A phenylalanine on the target's last helix stands out in this site, an aromatic ring among leucines, with charged side chains around the edges. The target is a PadR family transcriptional regulator from a Gemmatimonadota bacterium, and the binder is a 67-residue minibinder with two helices. Every structure and outcome here is a computational prediction, and nothing comes from an assay.

Target sequence: MEKVGEFELLVLLAILRQEEEPYANRVREDLEENAGRRVTRGALYRTLDRLAKKGLLEWELEPSSVPERGGHPMRRLLVTEEGVAAASASREVLLRYFEALGPIGPA

Starting binder: QSLDEALKHAIDELFKSMRNLAELAEAGDKEGYLKERERFLRLFDMVIELLRERRRRRRRRRRRRRR

Predicted starting complex, target first:
């Protein structure tokens, strides 16, 4: 069973939240806006590469009907079934991560 | 439509729940943390269920439209 760390899980969830634009630039924006994580392009691409090597995501070149550059191919990110399963299996890893952030008890 | 809206909402709530868990843990608020953990697990299960349903629908539609 493949498991992922906290950041990898955030990346998978960010990809899954995109409906029509599951592209790396949208994922970076999403992580900044919704998870408070500023991420360099290099760090994101290295994480995407690791996830792809684990079989947890794929990408496809998409002939562009997308307007910005009038035909430049884009890489559509796709979380595989294994990626969804890994995300599900990793929720307890996240809980242990959060529990370690500080003393859990009366303030 | 309603599936996509439900999924987007559930993932939004999951991100908020993760942020709340981190804050509660850092503050040492054990009671708040345990309560939010139950919410987190419920939200996570909902997200996974919705994702699998959306994947079945998109797989059929995407194959018809692409290529």
């Amino acid at each position: 069973m493949e498991k992922v760390g906290e950041f990898e899980l955030l990346v998978l969830l960010a990809i899954l939240r995109q409906e029509e634009e599951p592209y790396a630039n949208r994922v970076r924006e999403d992580l900044e806006e919704n998870a408070g994580r500023r991420v360099t392009r290099g760090a994101l691409y290295r994480t995407l590469d690791r996830l792809a090597k684990k079989g947890l995501l794929e990408w496809e070149l998409e002939p562009s009907s997308v307007p910005e550059r009038g035909g430049h191919p884009m890489r559509r990110l796709l979380v595989t079934e294994e990626g969804v399963a890994a995300a599900s299996a990793s929720r307890e890893v996240l809980l242990r991560y959060f529990e370690a952030l500080g003393p859990i008890g009366p303030a | 439509q309603s599936l996509d809206e439900a999924l987007k909402h559930a993932i939004d709530e999951l991100f908020k729940s993760m942020r709340n868990l981190a804050e509660l843990a850092e503050a040492g608020d054990k009671e708040g943390y345990l309560k939010e953990r139950e919410r987190f697990l419920r939200l996570f299960d909902m997200v996974i269920e919705l994702l699998r349903e959306r994947r079945r629908r998109r797989r059929r539609r995407r194959r018809r439209r692409r290529r």

That phenylalanine is target F98. Each mutant is built on, and compared with, the current lead, which at first is the starting binder.

## Mutant 1: F15S and A27G

With F15S and A27G in place, the binder is predicted to underperform the current lead by a wide margin. Binder F15, on helix 1, rests against target L10, L13, N34 and A35, while binder A27 has no lasting contact. The mutant cannot be placed reliably on the target. Losing the ring is a plausible cause, but glycine could also weaken the helix. Both mutations are dropped.

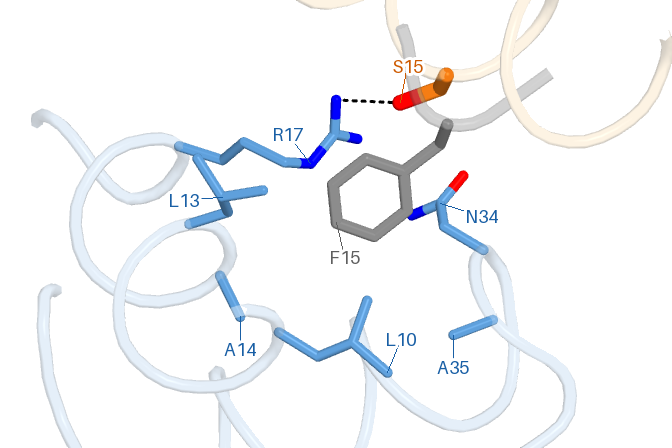
F15S near target L10, L13, N34 and A35, with the old side chain gray, the new one orange and target residues blue. Dashes in these pictures mark polar contacts in a single prediction; the text goes by what most predictions agree on, which may be fewer bonds.

## Mutant 2: L14I and F40M

The L14I and F40M mutations severely compromise predicted affinity. In the current lead, L14 on helix 1 touches target L13, and F40 on helix 2 lies against target R91 and L95. No trustworthy binding mode emerges for the mutant. Both replacements are hydrophobic, which suggests that shape matters at one or both positions. Neither is kept.

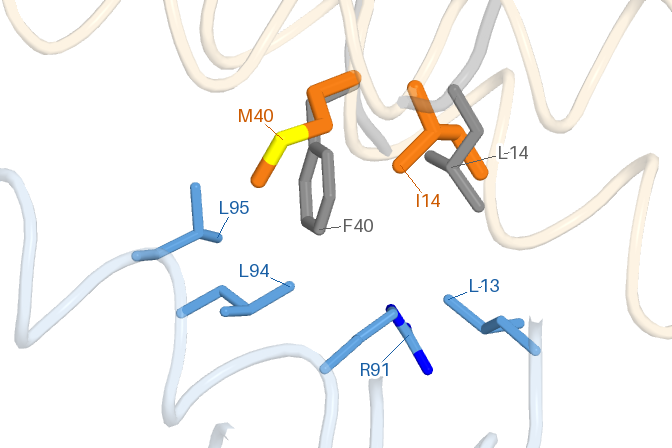
L14I and F40M with target L13, R91, L94 and L95.

## Mutant 3: L41N

After L41N, predicted affinity is higher. The leucine on helix 2 sits against target R91 and L95, whereas asparagine only grazes them, and binder F44 loses touch with target A87. These contacts don't explain the gain, though a polar amide may suit the arginine's charged tip better. This becomes the current lead.

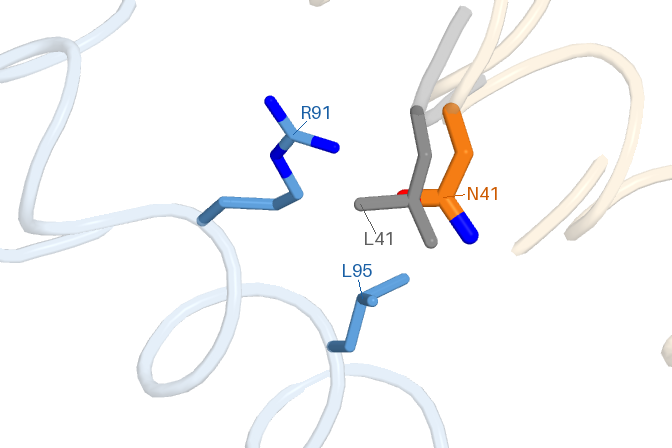
L41N beside target R91 and L95.

## Mutant 4: A22E

Introduced into this binder, A22E is predicted to be roughly neutral for binding. Glutamate keeps the alanine's contact with target F98 and also reaches target L101. Elsewhere, binder D12 forms a salt bridge with target R17, and binder N41 hydrogen-bonds to target R91. The extra contacts bring no clear benefit, so A22 stays.

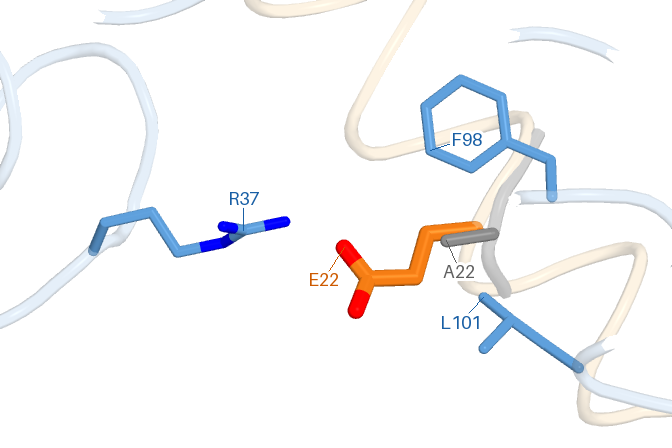
A22E with target R37, F98 and L101.

## Mutant 5: N41I and L51Y

Under N41I and L51Y, the modelled affinity moves downward. Isoleucine restores packing against target L95. Tyrosine, farther along helix 2, keeps the leucine's contact with target L16, adds target V84 and hydrogen-bonds to the backbone of target V79. The added contacts don't account for a decline. Making position 41 hydrophobic again may undo the earlier gain, but the tyrosine could equally be responsible. Both are discarded.

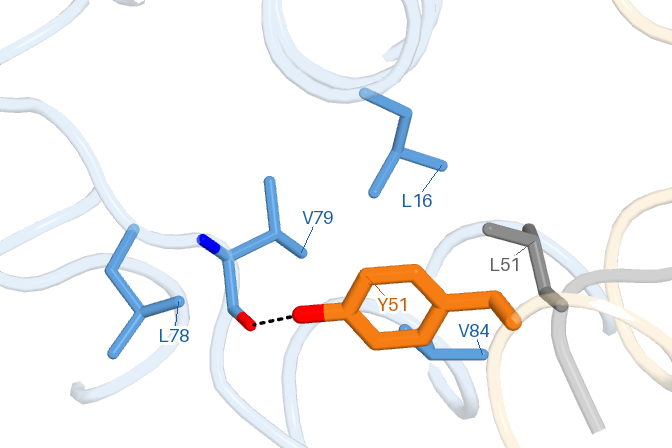
L51Y among target L16, L78, V79 and V84.

## Mutant 6: A25S and R52Y

With A25S and R52Y in place, the binder is predicted to outperform the current lead. Serine retains the alanine's contact with target I104 and adds hydrogen bonds to the backbone of target F98, E99 and G102. A small hydroxyl is well suited to such a spot, where a helix ends and leaves carbonyls exposed. On helix 2, tyrosine settles against target V84, where the arginine had no regular partner. Either could supply the gain, and both carry forward.

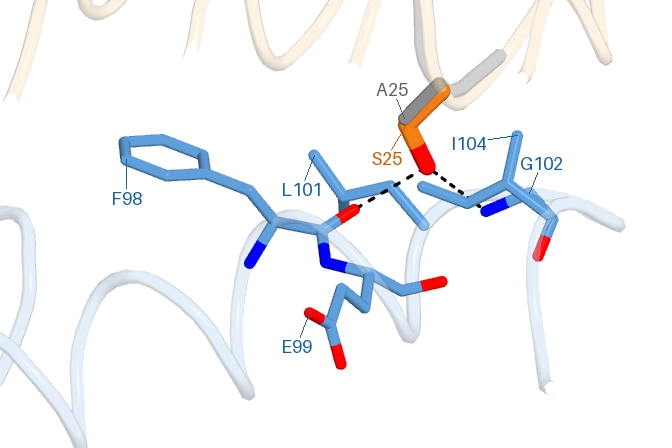
A25S with target F98, E99, L101, G102 and I104.

## Mutant 7: Y33A and Y52A

The Y33A and Y52A mutations compromise computed affinity. Binder Y33, on helix 2, hydrogen-bonds to the backbone of target L95 and lies against target F98, E99 and I104, while binder Y52 covers target V84. Neither alanine holds on to the target, and binder S25 loses its contacts with target G102 and I104. The lost aromatic surface probably matters, though each tyrosine's share is unknown. The current lead keeps both.

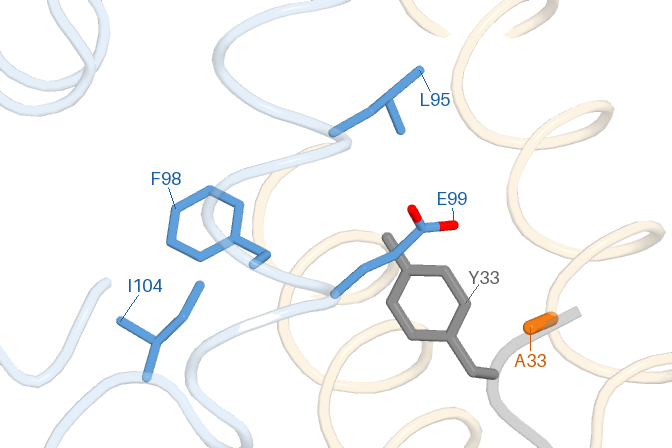
Y33A facing target L95, F98, E99 and I104.

## Mutant 8: F15R

After F15R, predicted affinity is far lower. The ring that lay against target L10, L13, N34 and A35 is gone, and the mutant finds no convincing position on the target. Burying a charge among those leucines is presumably costly. This single mutation shows that the position is sensitive by itself, and F15 stays.

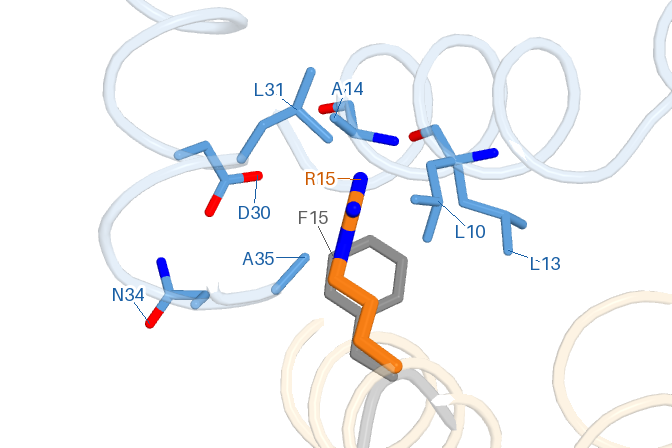
F15R, laid onto the earlier design's pose, with target L10, L13, A14, L31, N34 and A35.

## Mutant 9: R59Y

Introduced into this binder, R59Y is close to neutral for predicted binding. The arginine, toward the end of helix 2, forms a salt bridge with target E81, and tyrosine finds no consistent partner. That ion pair seems to be worth little, perhaps because water competes for it. The current lead is unchanged.

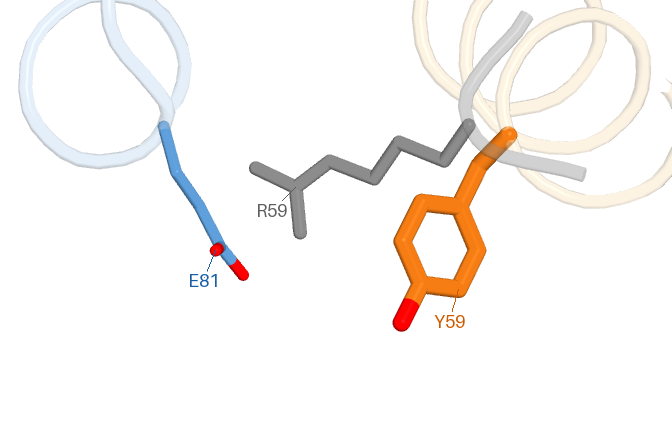
R59Y near target E81.

## Mutant 10: A22F and R55H

Under A22F and R55H, the expected affinity moves sharply downward. Phenylalanine touches target F98 and L101, as glutamate did, but binder E26 loses its contact with target L101. On helix 2, histidine gives up the arginine's packing against target E81 and V84. The rigid ring at 22 may crowd its neighbours, or the lost packing at 55 may be the problem. Neither mutation is retained.

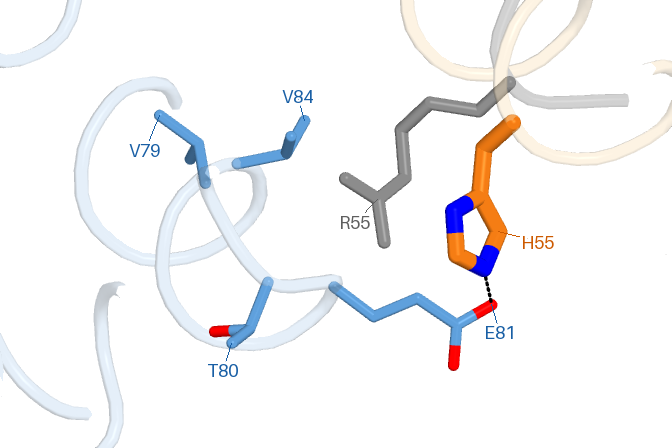
R55H with target V79, T80, E81 and V84.

## Mutant 11: I11Q and L21R

With I11Q and L21R in place, the binder is predicted to fall far short of the current lead. Both sit on helix 1, where I11 meets target L13 and R17, and L21 meets target F98. The mutant has no dependable modelled pose. Putting polar groups into hydrophobic contacts is the likely cost, although either mutation might be enough. Both are dropped.

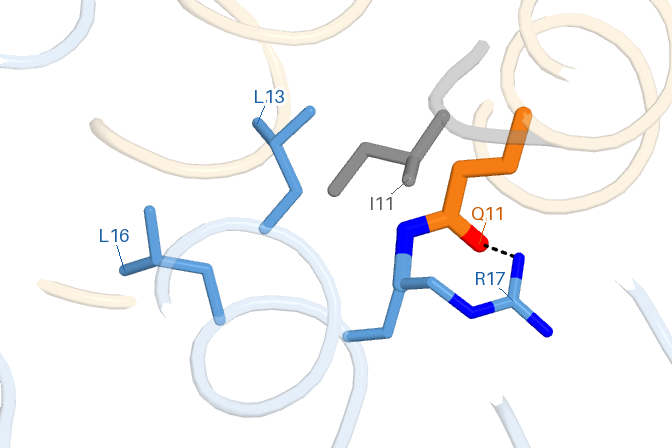
I11Q beside target L13, L16 and R17.

## Mutant 12: L21V

The L21V mutation greatly compromises predicted affinity. Valine still touches target F98, but binder S25 loses target I104, and binder N41 loses its hydrogen bond to target R91. Valine is shorter than leucine and less comfortable in a helix, so it may shift how the binder sits. Hydrophobicity alone appears insufficient here, and L21 stays.

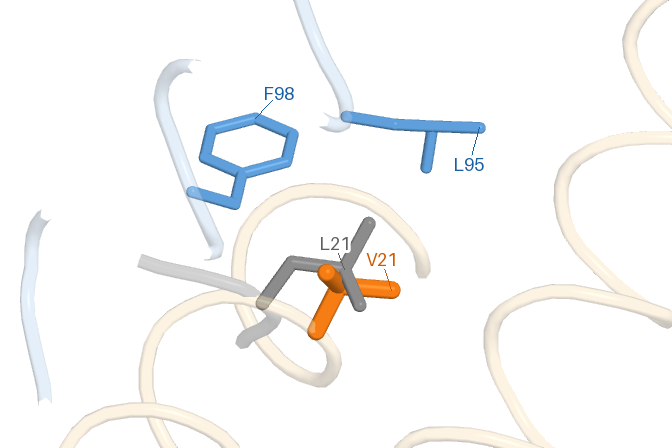
L21V with target L95 and F98.

## Mutant 13: S25I

After S25I, the modelled affinity is much lower. Isoleucine presses against target F98, L101, G102 and I104 but cannot make the serine's hydrogen bonds to the backbone. Binder Y33 also loses its hydrogen bond to target L95 and its contact with target F98. Since alanine and serine both fit, the branched side chain is probably too bulky. S25 is kept.

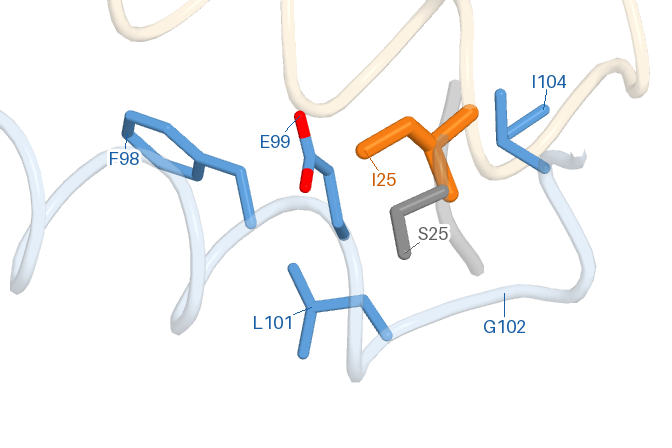
S25I among target F98, E99, L101, G102 and I104.

## Mutant 14: L7H

Introduced into this binder, L7H is a predicted setback for binding. Early in helix 1, leucine and histidine alike only brush target L16, so the contacts don't explain the result. Leucine may help hold the binder's own helices together. The mutation is discarded.

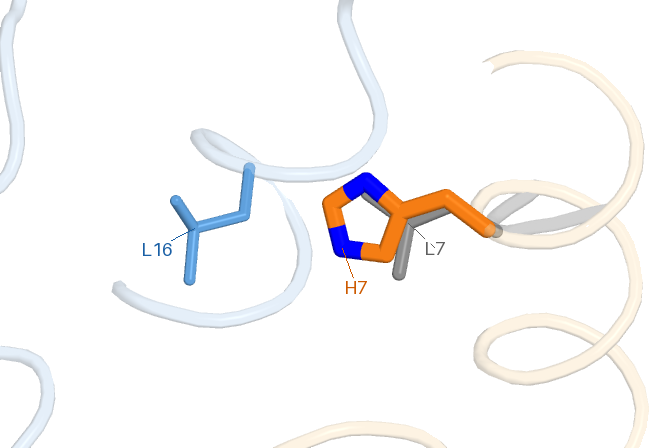
L7H near target L16.

## Mutant 15: D12F

Under D12F, the computed affinity moves upward. This helix 1 position trades a salt bridge with target R17 for a ring lying against target N34. Binder F15, a turn away, now also reaches target A14 and R17. Better packing around this pocket seems to outweigh the lost ion pair. The mutant becomes the current lead.

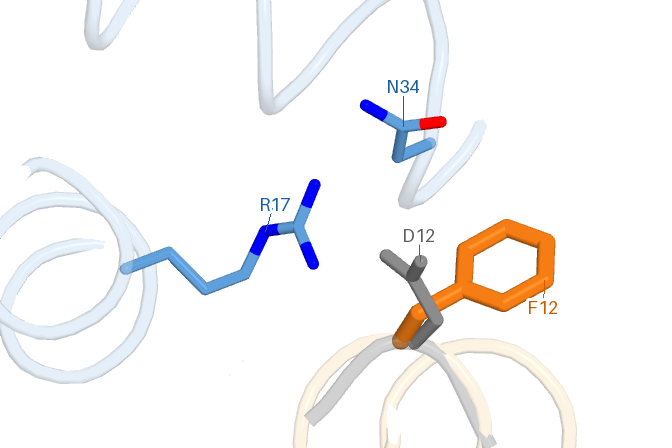
D12F with target R17 and N34.

## Mutant 16: F15W and R55L

With F15W and R55L in place, the binder is predicted to outperform the current lead. Tryptophan keeps the phenylalanine's contacts with target L10, L13, A14, R17, N34 and A35 and extends to target D30 and L31, suggesting a fuller fit. Leucine gives up the salt bridge with target E81 but lies against that residue and target V84. Binder R19 also gains a hydrogen bond to the backbone of target A35. The credit cannot be divided, and both mutations are kept.

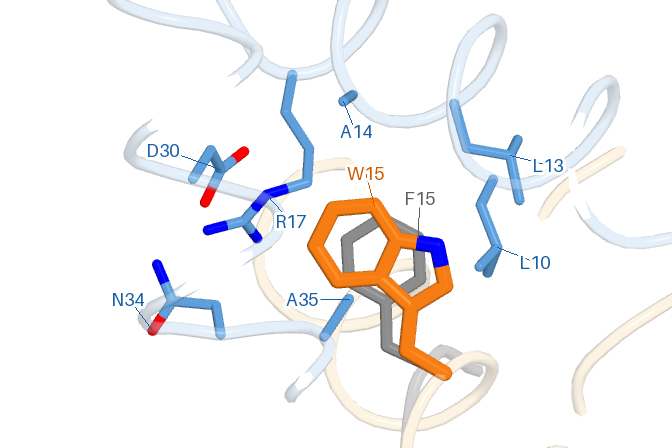
F15W with target L10, L13, A14, R17, D30, N34 and A35.

## The best design

Mutant 16 is the best overall, carrying D12F, F15W, A25S, L41N, R52Y and R55L. Its interface is confidently modelled, and it is predicted to bind far better than the starting binder.

Final binder: QSLDEALKHAIFELWKSMRNLAELSEAGDKEGYLKERERFNRLFDMVIELLYERLRRRRRRRRRRRR

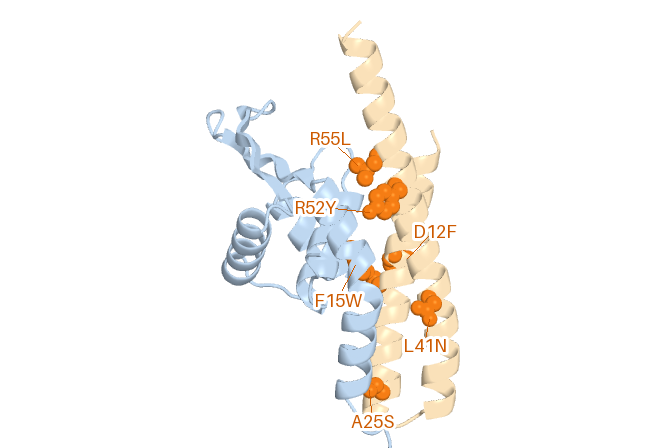
The whole final complex, with the target pale blue, the binder pale orange and side chains that differ from the start as orange spheres.

## What this target wants

The predictions favor a large aromatic at binder position 15, in the pocket lined by target L10, L13, N34 and A35, with phenylalanine nearby at 12. Around target F98, they favor leucine at 21 and a small residue at 25, serine in the best design, where it can reach the target backbone.

On binder helix 2, they favor asparagine over leucine at 41, beside target R91. Tyrosines at 33 and 52 and leucine at 55 also belong to the favored design, the latter two covering target V84, though none was tested alone. The same caution applies to keeping binder I11, L14 and F40.

The mutations to avoid on this evidence are arginine at 15, valine at 21, isoleucine at 25 and histidine at 7. The salt bridges from binder positions 12, 55 and 59 look expendable, and extra contacts do not guarantee a gain. Predicted binding here appears to depend mostly on side chains whose size and shape fit the target's hydrophobic patches.